Mutations in a minibinder against a bacterial protein tyrosine phosphatase

The target is a bacterial protein tyrosine phosphatase.

Target sequence: MKKILFVCLGNICRSPTADGVLRKLIVDAGLEKRFLVDSAGTGDWHIGRAPDPRTIKFAAKRGYDLSVLRARLVTQDDFDEFDYILAMDKSNLANLQKMKPAHFTGHLGLFMDFAPHLEYREVPDPYHGDAEDFERVLDLVEETAQHFLKKIV

Starting binder sequence: MPKPVRRRSAEGSTVEVYVVRLDGERRRIVAETRPDRPRPYYIALADPRGVLLVSYGVFETREEQLRLLERFLEEAEEVLEEEEPPY

Predicted starting complex, target first:
């Protein structure tokens, strides 16, 4: 079983979106016994909360139910558990690199590296944005998750 | 033990945040509990914006978590009573 962790700052917008999108792709492909998906954050403000209501709303319009997800911090145990730790942006990645123990042998990198054909290198933070920012996150995540899953199957 | 500037509990998970001054720097001490994890008790340090600087440990027991938390609070030059607004 391969375990995938998505990481952003707050764990309420970007990483829950990636979590829910990849879960659905895995279920739709009949691969749920081969993969486990989770998400976490590098910031402490939203611990314990559900995803941002706008994140939930726009994801639900595309058939993704994120409402059961809850924000949590990245921990040292995540580096023992997860085979892929995928940062939404370079700041998230830098924080994770500082936390990475020497014994970690999995993949730590940017999520968008799995979609090199796209002009975006990071998933933009929609928190202070409007509807189109949340739609952009979904567009980027959907495309990248499809390419990511094909690569790791 | 001083009061945390934030305490939130939901669905068995808890978080407590303390704002302190350590070595002249403002830091946030985060004590998170996630009962669904193999080692449920966590201590981390964050910068004043709430962004993780260092993960200090995951523990099997609340007693271990409290011991580390108490050590940080004893080492602090100051424990602040008000949470700064999020950015």
């Amino acid at each position: 079983m391969k375990k995938i962790l998505f990481v952003c700052l707050g764990n309420i917008c970007r990483s829950p979106t990636a979590d829910g999108v990849l879960r659905k792709l895995i279920v739709d492909a009949g691969l749920e016994k081969r993969f486990l998906v989770d998400s976490a954050g590098t910031g402490d403000w939203h611990i314990g909360r559900a995803p941002d209501p706008r994140t939930i709303k726009f994801a639900a319009k595309r058939g993704y139910d994120l409402s059961v997800l809850r924000a949590r911090l990245v921990t040292q145990d995540d580096f023992d558990e997860f085979d892929y730790i995928l940062a939404m942006d370079k700041s998230n990645l830098a924080n994770l690199q500082k936390m990475k123990p020497a014994h970690f042998t999995g993949h730590l990198g940017l999520f968008m590296d799995f979609a090199p054909h796209l002009e975006y290198r990071e998933v933009p933070d929609p928190y202070h944005g409007d509807a189109e920012d949340f739609e952009r996150v979904l567009d980027l995540v959907e495309e990248t998750a499809q390419h990511f899953l094909k690569k790791i199957v | 033990m001083p009061k945390p500037v934030r305490r939130r509990s939901a669905e068995g998970s808890t978080v407590e945040v303390y704002v302190v001054r350590l070595d002249g720097e403002r830091r946030r001490i985060v004590a998170e509990t996630r009962p669904d994890r193999p080692r449920p008790y966590y201590i981390a340090l964050a910068d004043p914006r709430g962004v993780l600087l260092v993960s200090y440990g995951v523990f099997e027991t609340r007693e271990e978590q409290l011991r580390l938390l108490e050590r940080f609070l004893e080492e602090a030059e100051e424990v602040l009573e008000e949470e700064e607004p999020p950015y």

All structures and binding outcomes here are computed predictions, and none comes from an experiment.

Step 1 makes A46→R in the binder's fourth strand, and the prediction is a large loss in affinity. The alanine only grazes target D44, and with arginine the binder has no reliable modelled placement. A long side chain probably lacks room here, even with a charge that complements the aspartate. The starting design is kept.

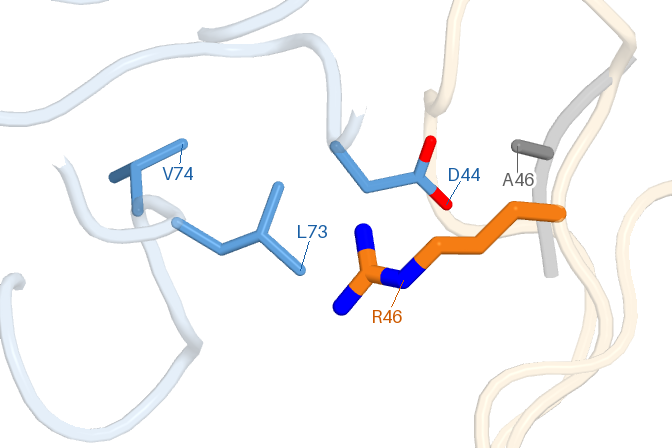
A46→R near target D44, L73 and V74, with the old side chain gray, the new one orange and target residues blue. The close-ups each come from a single predicted structure, whose polar contacts are dashed; the discussion ignores those that don't recur across predictions.

Step 2 pairs R6→A in the first strand with E83→P in a loop, lowering predicted affinity relative to the start. Binder R6 forms a salt bridge with target D44, hydrogen bonds to its backbone and rests against W45, which binder E83 only brushes. The variant's placement is uncertain, and either the missing arginine or the rigid proline could be responsible.

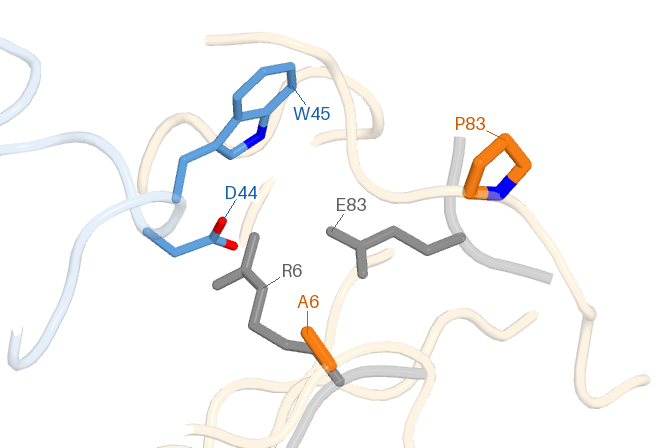
R6→A and E83→P with target D44 and W45.

With V17→M in the second strand, step 3 is predicted to underperform the starting design. The valine makes only marginal contact with target D44, and the variant cannot be placed with confidence. Methionine may fit less well than compact, strand-favoring valine, but the contacts do not settle the cause.

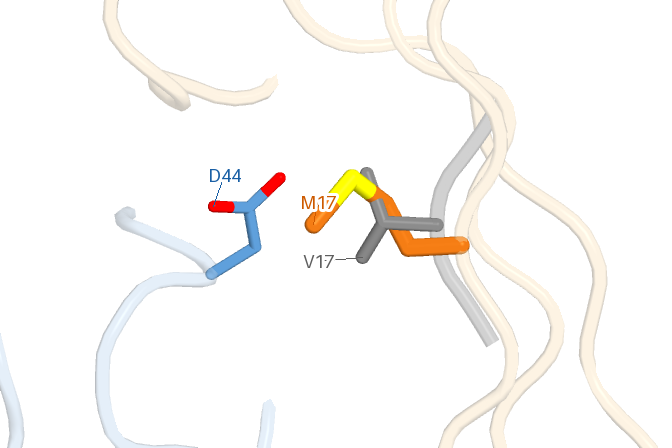
V17→M beside target D44.

Step 4, Y42→R in the fourth strand, gives a large predicted loss. The tyrosine lies against target L73 and T75 and hydrogen bonds to the backbone of V74. No dependable complex emerges with arginine, which suggests that a flexible, charged chain is a poor substitute for the ring on this partly nonpolar surface.

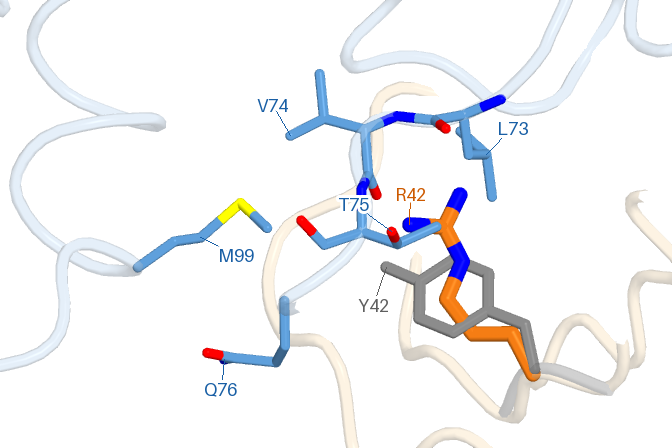
Y42→R, overlaid on the earlier design's pose, with target L73, V74, T75, Q76 and M99.

Step 5 combines the loop mutations L52→P and Y87→F, which sharply lower predicted affinity. Binder L52 makes a backbone hydrogen bond with target T42 and nestles against T42, L73 and M99, while binder Y87 contacts target L9 and W45. The new arrangement is uncertain. Proline lacks an amide hydrogen and could disrupt the backbone pairing, although its effect cannot be separated from that of Y87→F.

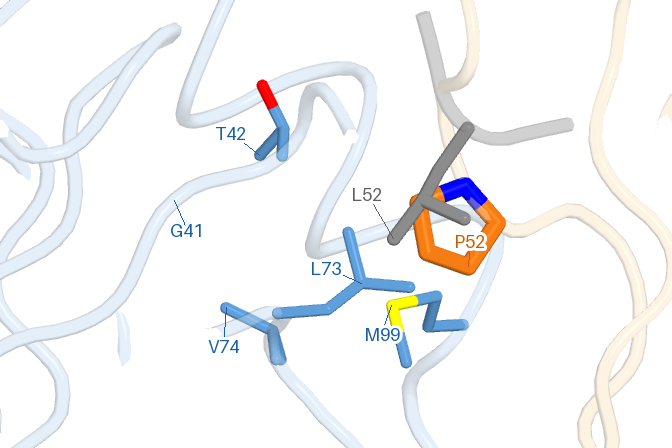
L52→P among target G41, T42, L73, V74 and M99.

With the loop mutation G50→I, step 6 is expected to fall far short of the starting design. The glycine backbone hydrogen bonds to the backbone of target D44, whereas the variant finds no convincing fit. Glycine probably permits a close approach or a loop shape that branched isoleucine cannot.

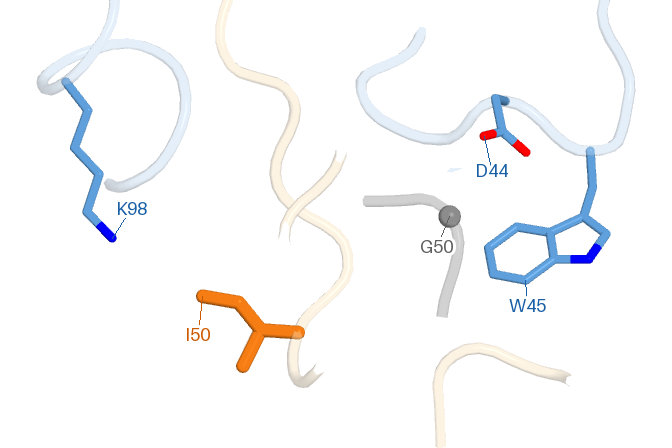
G50→I, overlaid on the earlier design's pose, with target D44, W45 and K98.

Step 7 makes E32→F in the third strand together with L52→V, for a large gain in predicted affinity. Binder E32 touches target I47 and hydrogen bonds to the backbone of L73; phenylalanine instead lies against L73 and T75. Valine preserves the backbone bond and packing partners of binder L52. Nearby, binder R34 gains a hydrogen bond to target T75 and salt bridges to D77 and D78. Binder R37 loses its bridge to target D78 but escapes the like charge of R72, and binder V30 loses contact with target L73.

A ring on a nonpolar patch and better charge pairing plausibly help, but neither mutation can be credited alone. Both are carried forward in the best design so far.

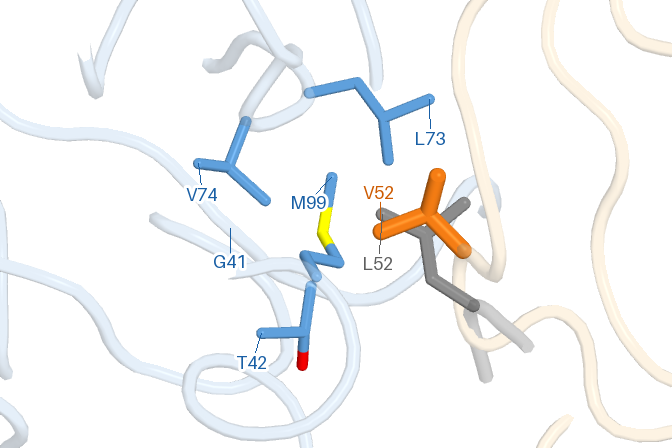
L52→V among target G41, T42, L73, V74 and M99.

Against this new baseline, step 8, V15→M in the second strand with R49→Q in a binder loop, leaves predicted affinity about level. Methionine contacts target I47 as valine does, and binder position 49 bonds to target W45 through its backbone with either side chain. Binder R8 gains a hydrogen bond to the target W45 backbone, while binder R6 loses its bonds to target D44 and binder S55 its backbone bond to target Q76. Neither mutation is kept.

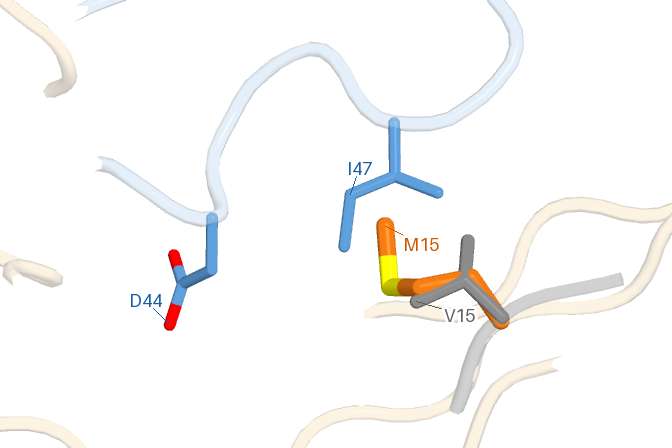
V15→M near target D44 and I47.

With Y42→W and the fifth-strand mutation S55→R, step 9 is predicted to bind far more weakly than the best design so far. In that design, binder Y42 lies against target T75 and D77 and hydrogen bonds to D77, while binder S55 touches target T75 and hydrogen bonds to Q76. The variant has no reliable placement. Both replacements are larger, so crowding is a reasonable guess.

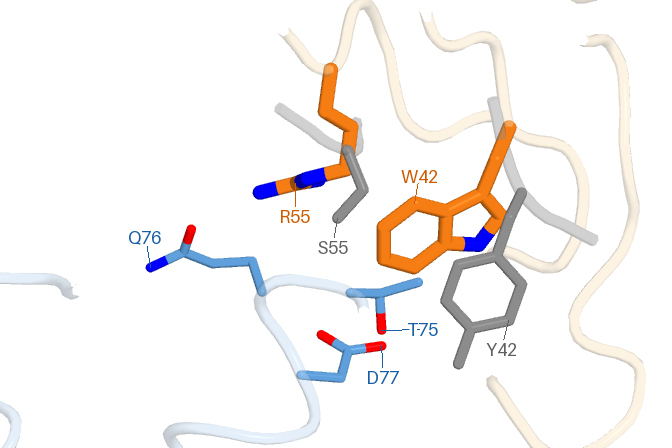
Y42→W and S55→R with target T75, Q76 and D77.

Step 10, A46→L, brings a large predicted loss. Leucine presses against target D44, which alanine hardly reaches, but binder S55 loses hydrogen bonds to target Q76. Since arginine also fares badly at this position, the likely problem is bulk, which can add a local contact while disturbing the fit elsewhere.

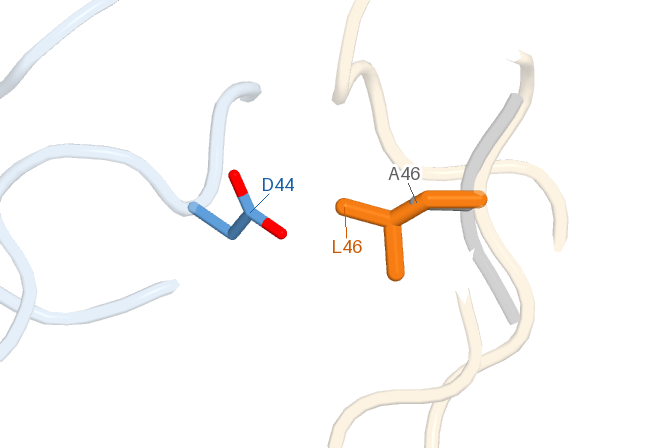
A46→L beside target D44.

Step 11 joins R8→S in the first strand with Y42→N, and computed affinity drops far below the baseline. Binder R8 hydrogen bonds to the backbone of target I47 and leans on target R49, whereas serine holds no lasting contact. Asparagine gives up the tyrosine's interactions and only skims target T75. Binder V51 and V52 also lose packing against target N95 and T42, respectively, and binder S55 loses its backbone bond to target Q76. Either shortened side chain could contribute.

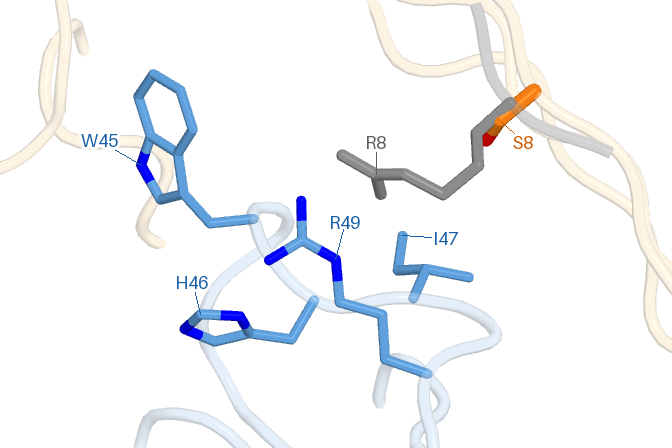
R8→S near target W45, H46, I47 and R49.

With R49→H in the binder, step 12 is predicted to roughly match the best design so far. The backbone hydrogen bond to target W45 persists, as it does with glutamine, so the side chain seems to matter little. Arginine stays.

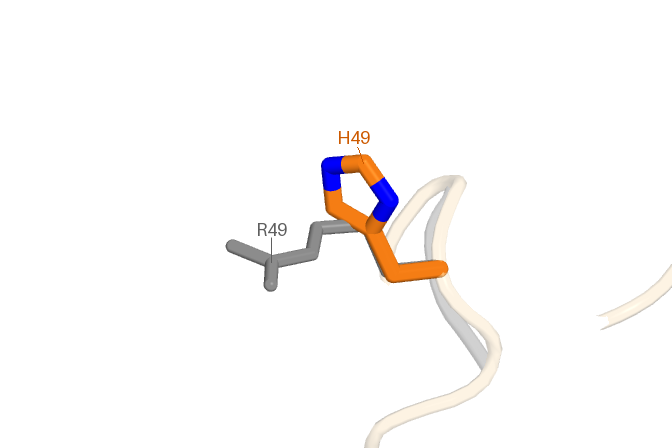
Binder R49→H, with no target residue close enough to be drawn.

Step 13, R8→Y, yields a predicted gain in affinity. Tyrosine keeps the hydrogen bond to the target I47 backbone, adds packing against I47 and removes a positive charge from beside target R49. Binder A10 and V54 gain contacts with target G48 and Q76, respectively, although binder R6 loses its bonds to target D44 and binder S55 its backbone bond to target Q76. Tyrosine may suit this spot better than arginine, but so many shifts leave the cause open. The mutation is carried forward.

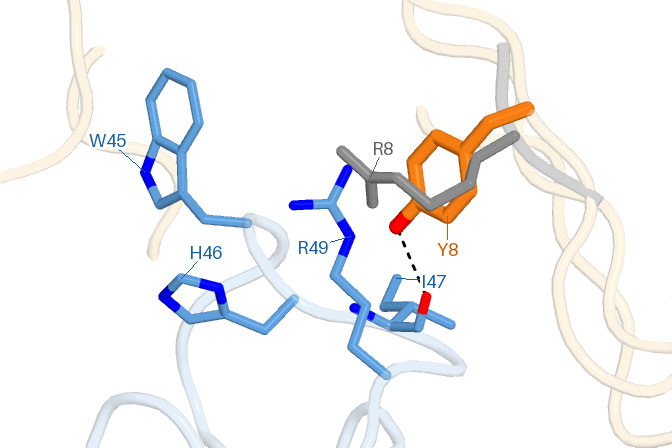
R8→Y near target W45, H46, I47 and R49.

Step 14 combines R28→Q in the third strand with R34→K in a loop, greatly lowering predicted affinity. Binder R28 forms a salt bridge with target D44 and rests on W45, and glutamine does neither. Lysine retains the bonds of binder R34 to target T75 and D78 and adds one to the L73 backbone, but loses the bridge to D77. Binder R6 regains its bonds to target D44, while binder R37 approaches the like-charged target R72 and binder Y8 and V54 lose packing. The lost salt bridges are a plausible cause, though neither mutation is tested alone.

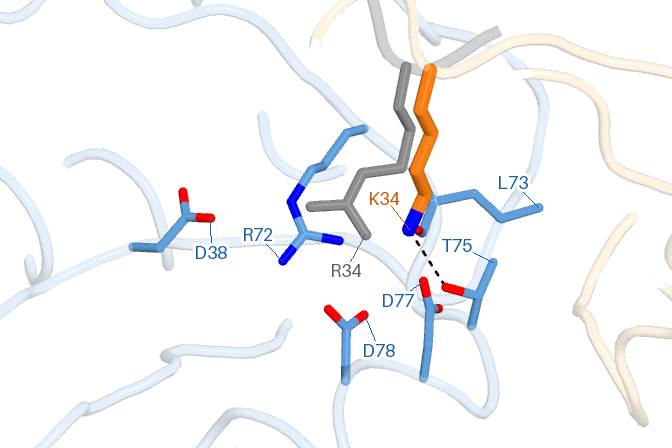
R34→K with target D38, R72, L73, T75, D77 and D78.

With the loop mutation V58→P, step 15 is predicted to outbind the best design so far. Both residues sit at the fringe of target D77, so the contacts do not explain the gain. Proline may steady the loop in a useful shape. It is carried forward.

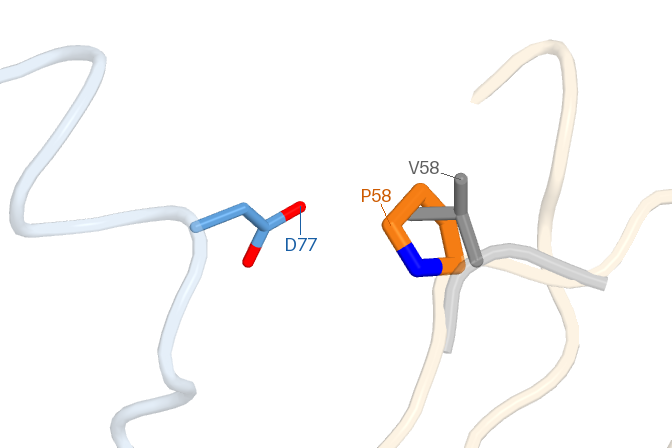
V58→P beside target D77.

Step 16 makes A10→E in the first strand and E11→D in the adjoining loop, with essentially no change in predicted affinity. Glutamate keeps the alanine's contact with target G48 and also reaches target R49. Aspartate keeps the packing against target R70 and adds a salt bridge to it. The cost of drawing charged groups out of water may offset these additions, and neither mutation is kept.

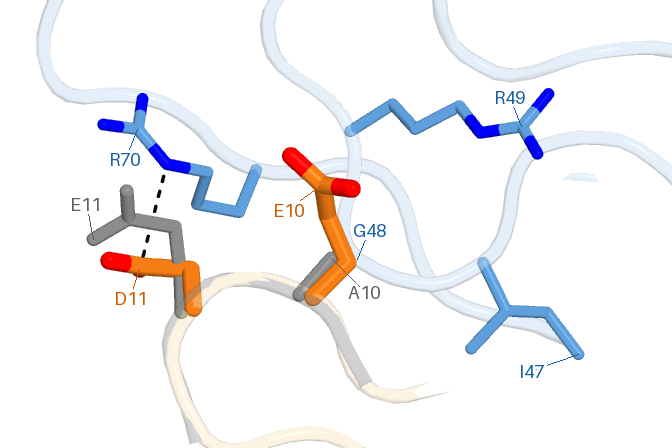
A10→E and E11→D with target I47, G48, R49 and R70.

Step 17, Y8→K, holds predicted affinity near the baseline. Lysine only grazes target I47, losing the tyrosine's hydrogen bond and packing, and binder A10, E11 and F32 lose contacts with target G48, R70 and I47, respectively. The contacts do not account for this tolerance. Because lysine is positive and packs little here, neither charge removal nor ring packing fully explains the earlier advantage of tyrosine over arginine. Tyrosine stays.

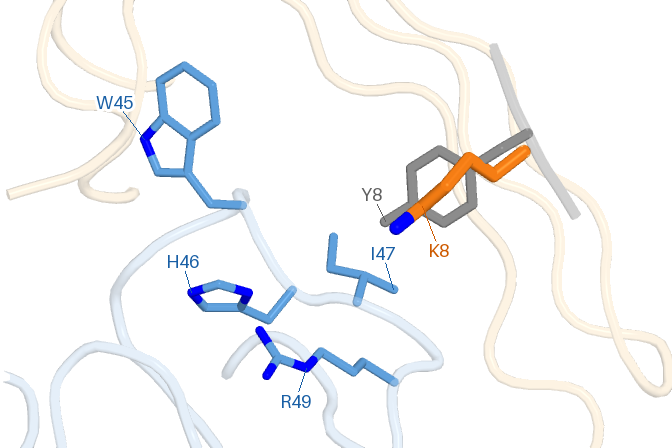
Y8→K near target W45, H46, I47 and R49.

The best design overall carries R8→Y, E32→F, L52→V and V58→P. It is predicted to bind far better than the start, and its interface is modelled with confidence.

Final binder sequence: MPKPVRRYSAEGSTVEVYVVRLDGERRRIVAFTRPDRPRPYYIALADPRGVVLVSYGPFETREEQLRLLERFLEEAEEVLEEEEPPY

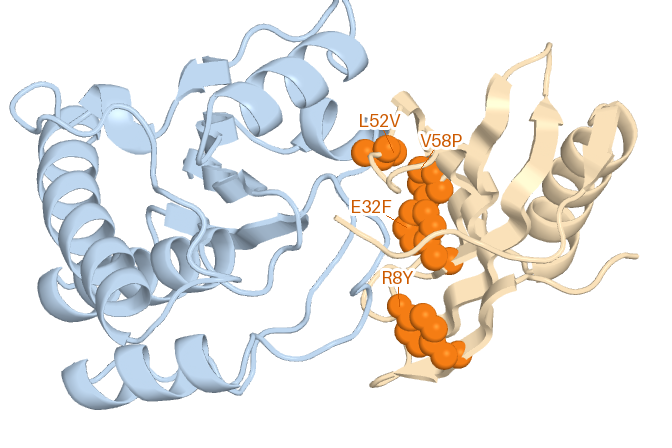
The final complex, with the target pale blue, the binder pale orange and side chains that differ from the start as orange spheres.

For this target, the predictions favor a binder that covers the surface around target L73, T75 and M99 with aromatic and aliphatic side chains, here F32, Y42 and V52. They also favor arginines facing the target's acids: binder R28 at D44, R34 at D77 and D78, and R37 at D77 and E81. Binder G50 and V52 pair backbone to backbone with target D44 and T42, the small, polar binder S55 meets target Q76, and binder R6, R28, P86 and Y87 gather around target W45. Several of these preferences rest on paired mutations or on modelled contacts alone.

Single mutations give the clearest predictions, favoring binder valine at 17, tyrosine at 42, alanine at 46, glycine at 50 and proline at 58. Binder position 8 does better with tyrosine than arginine but also accepts lysine, and position 49 tolerates the replacements tried. The predictions argue against bulk at binder 46 or 50, against replacing Y42 and, less certainly, against proline at 52 or giving up the arginines at 6, 28 and 34.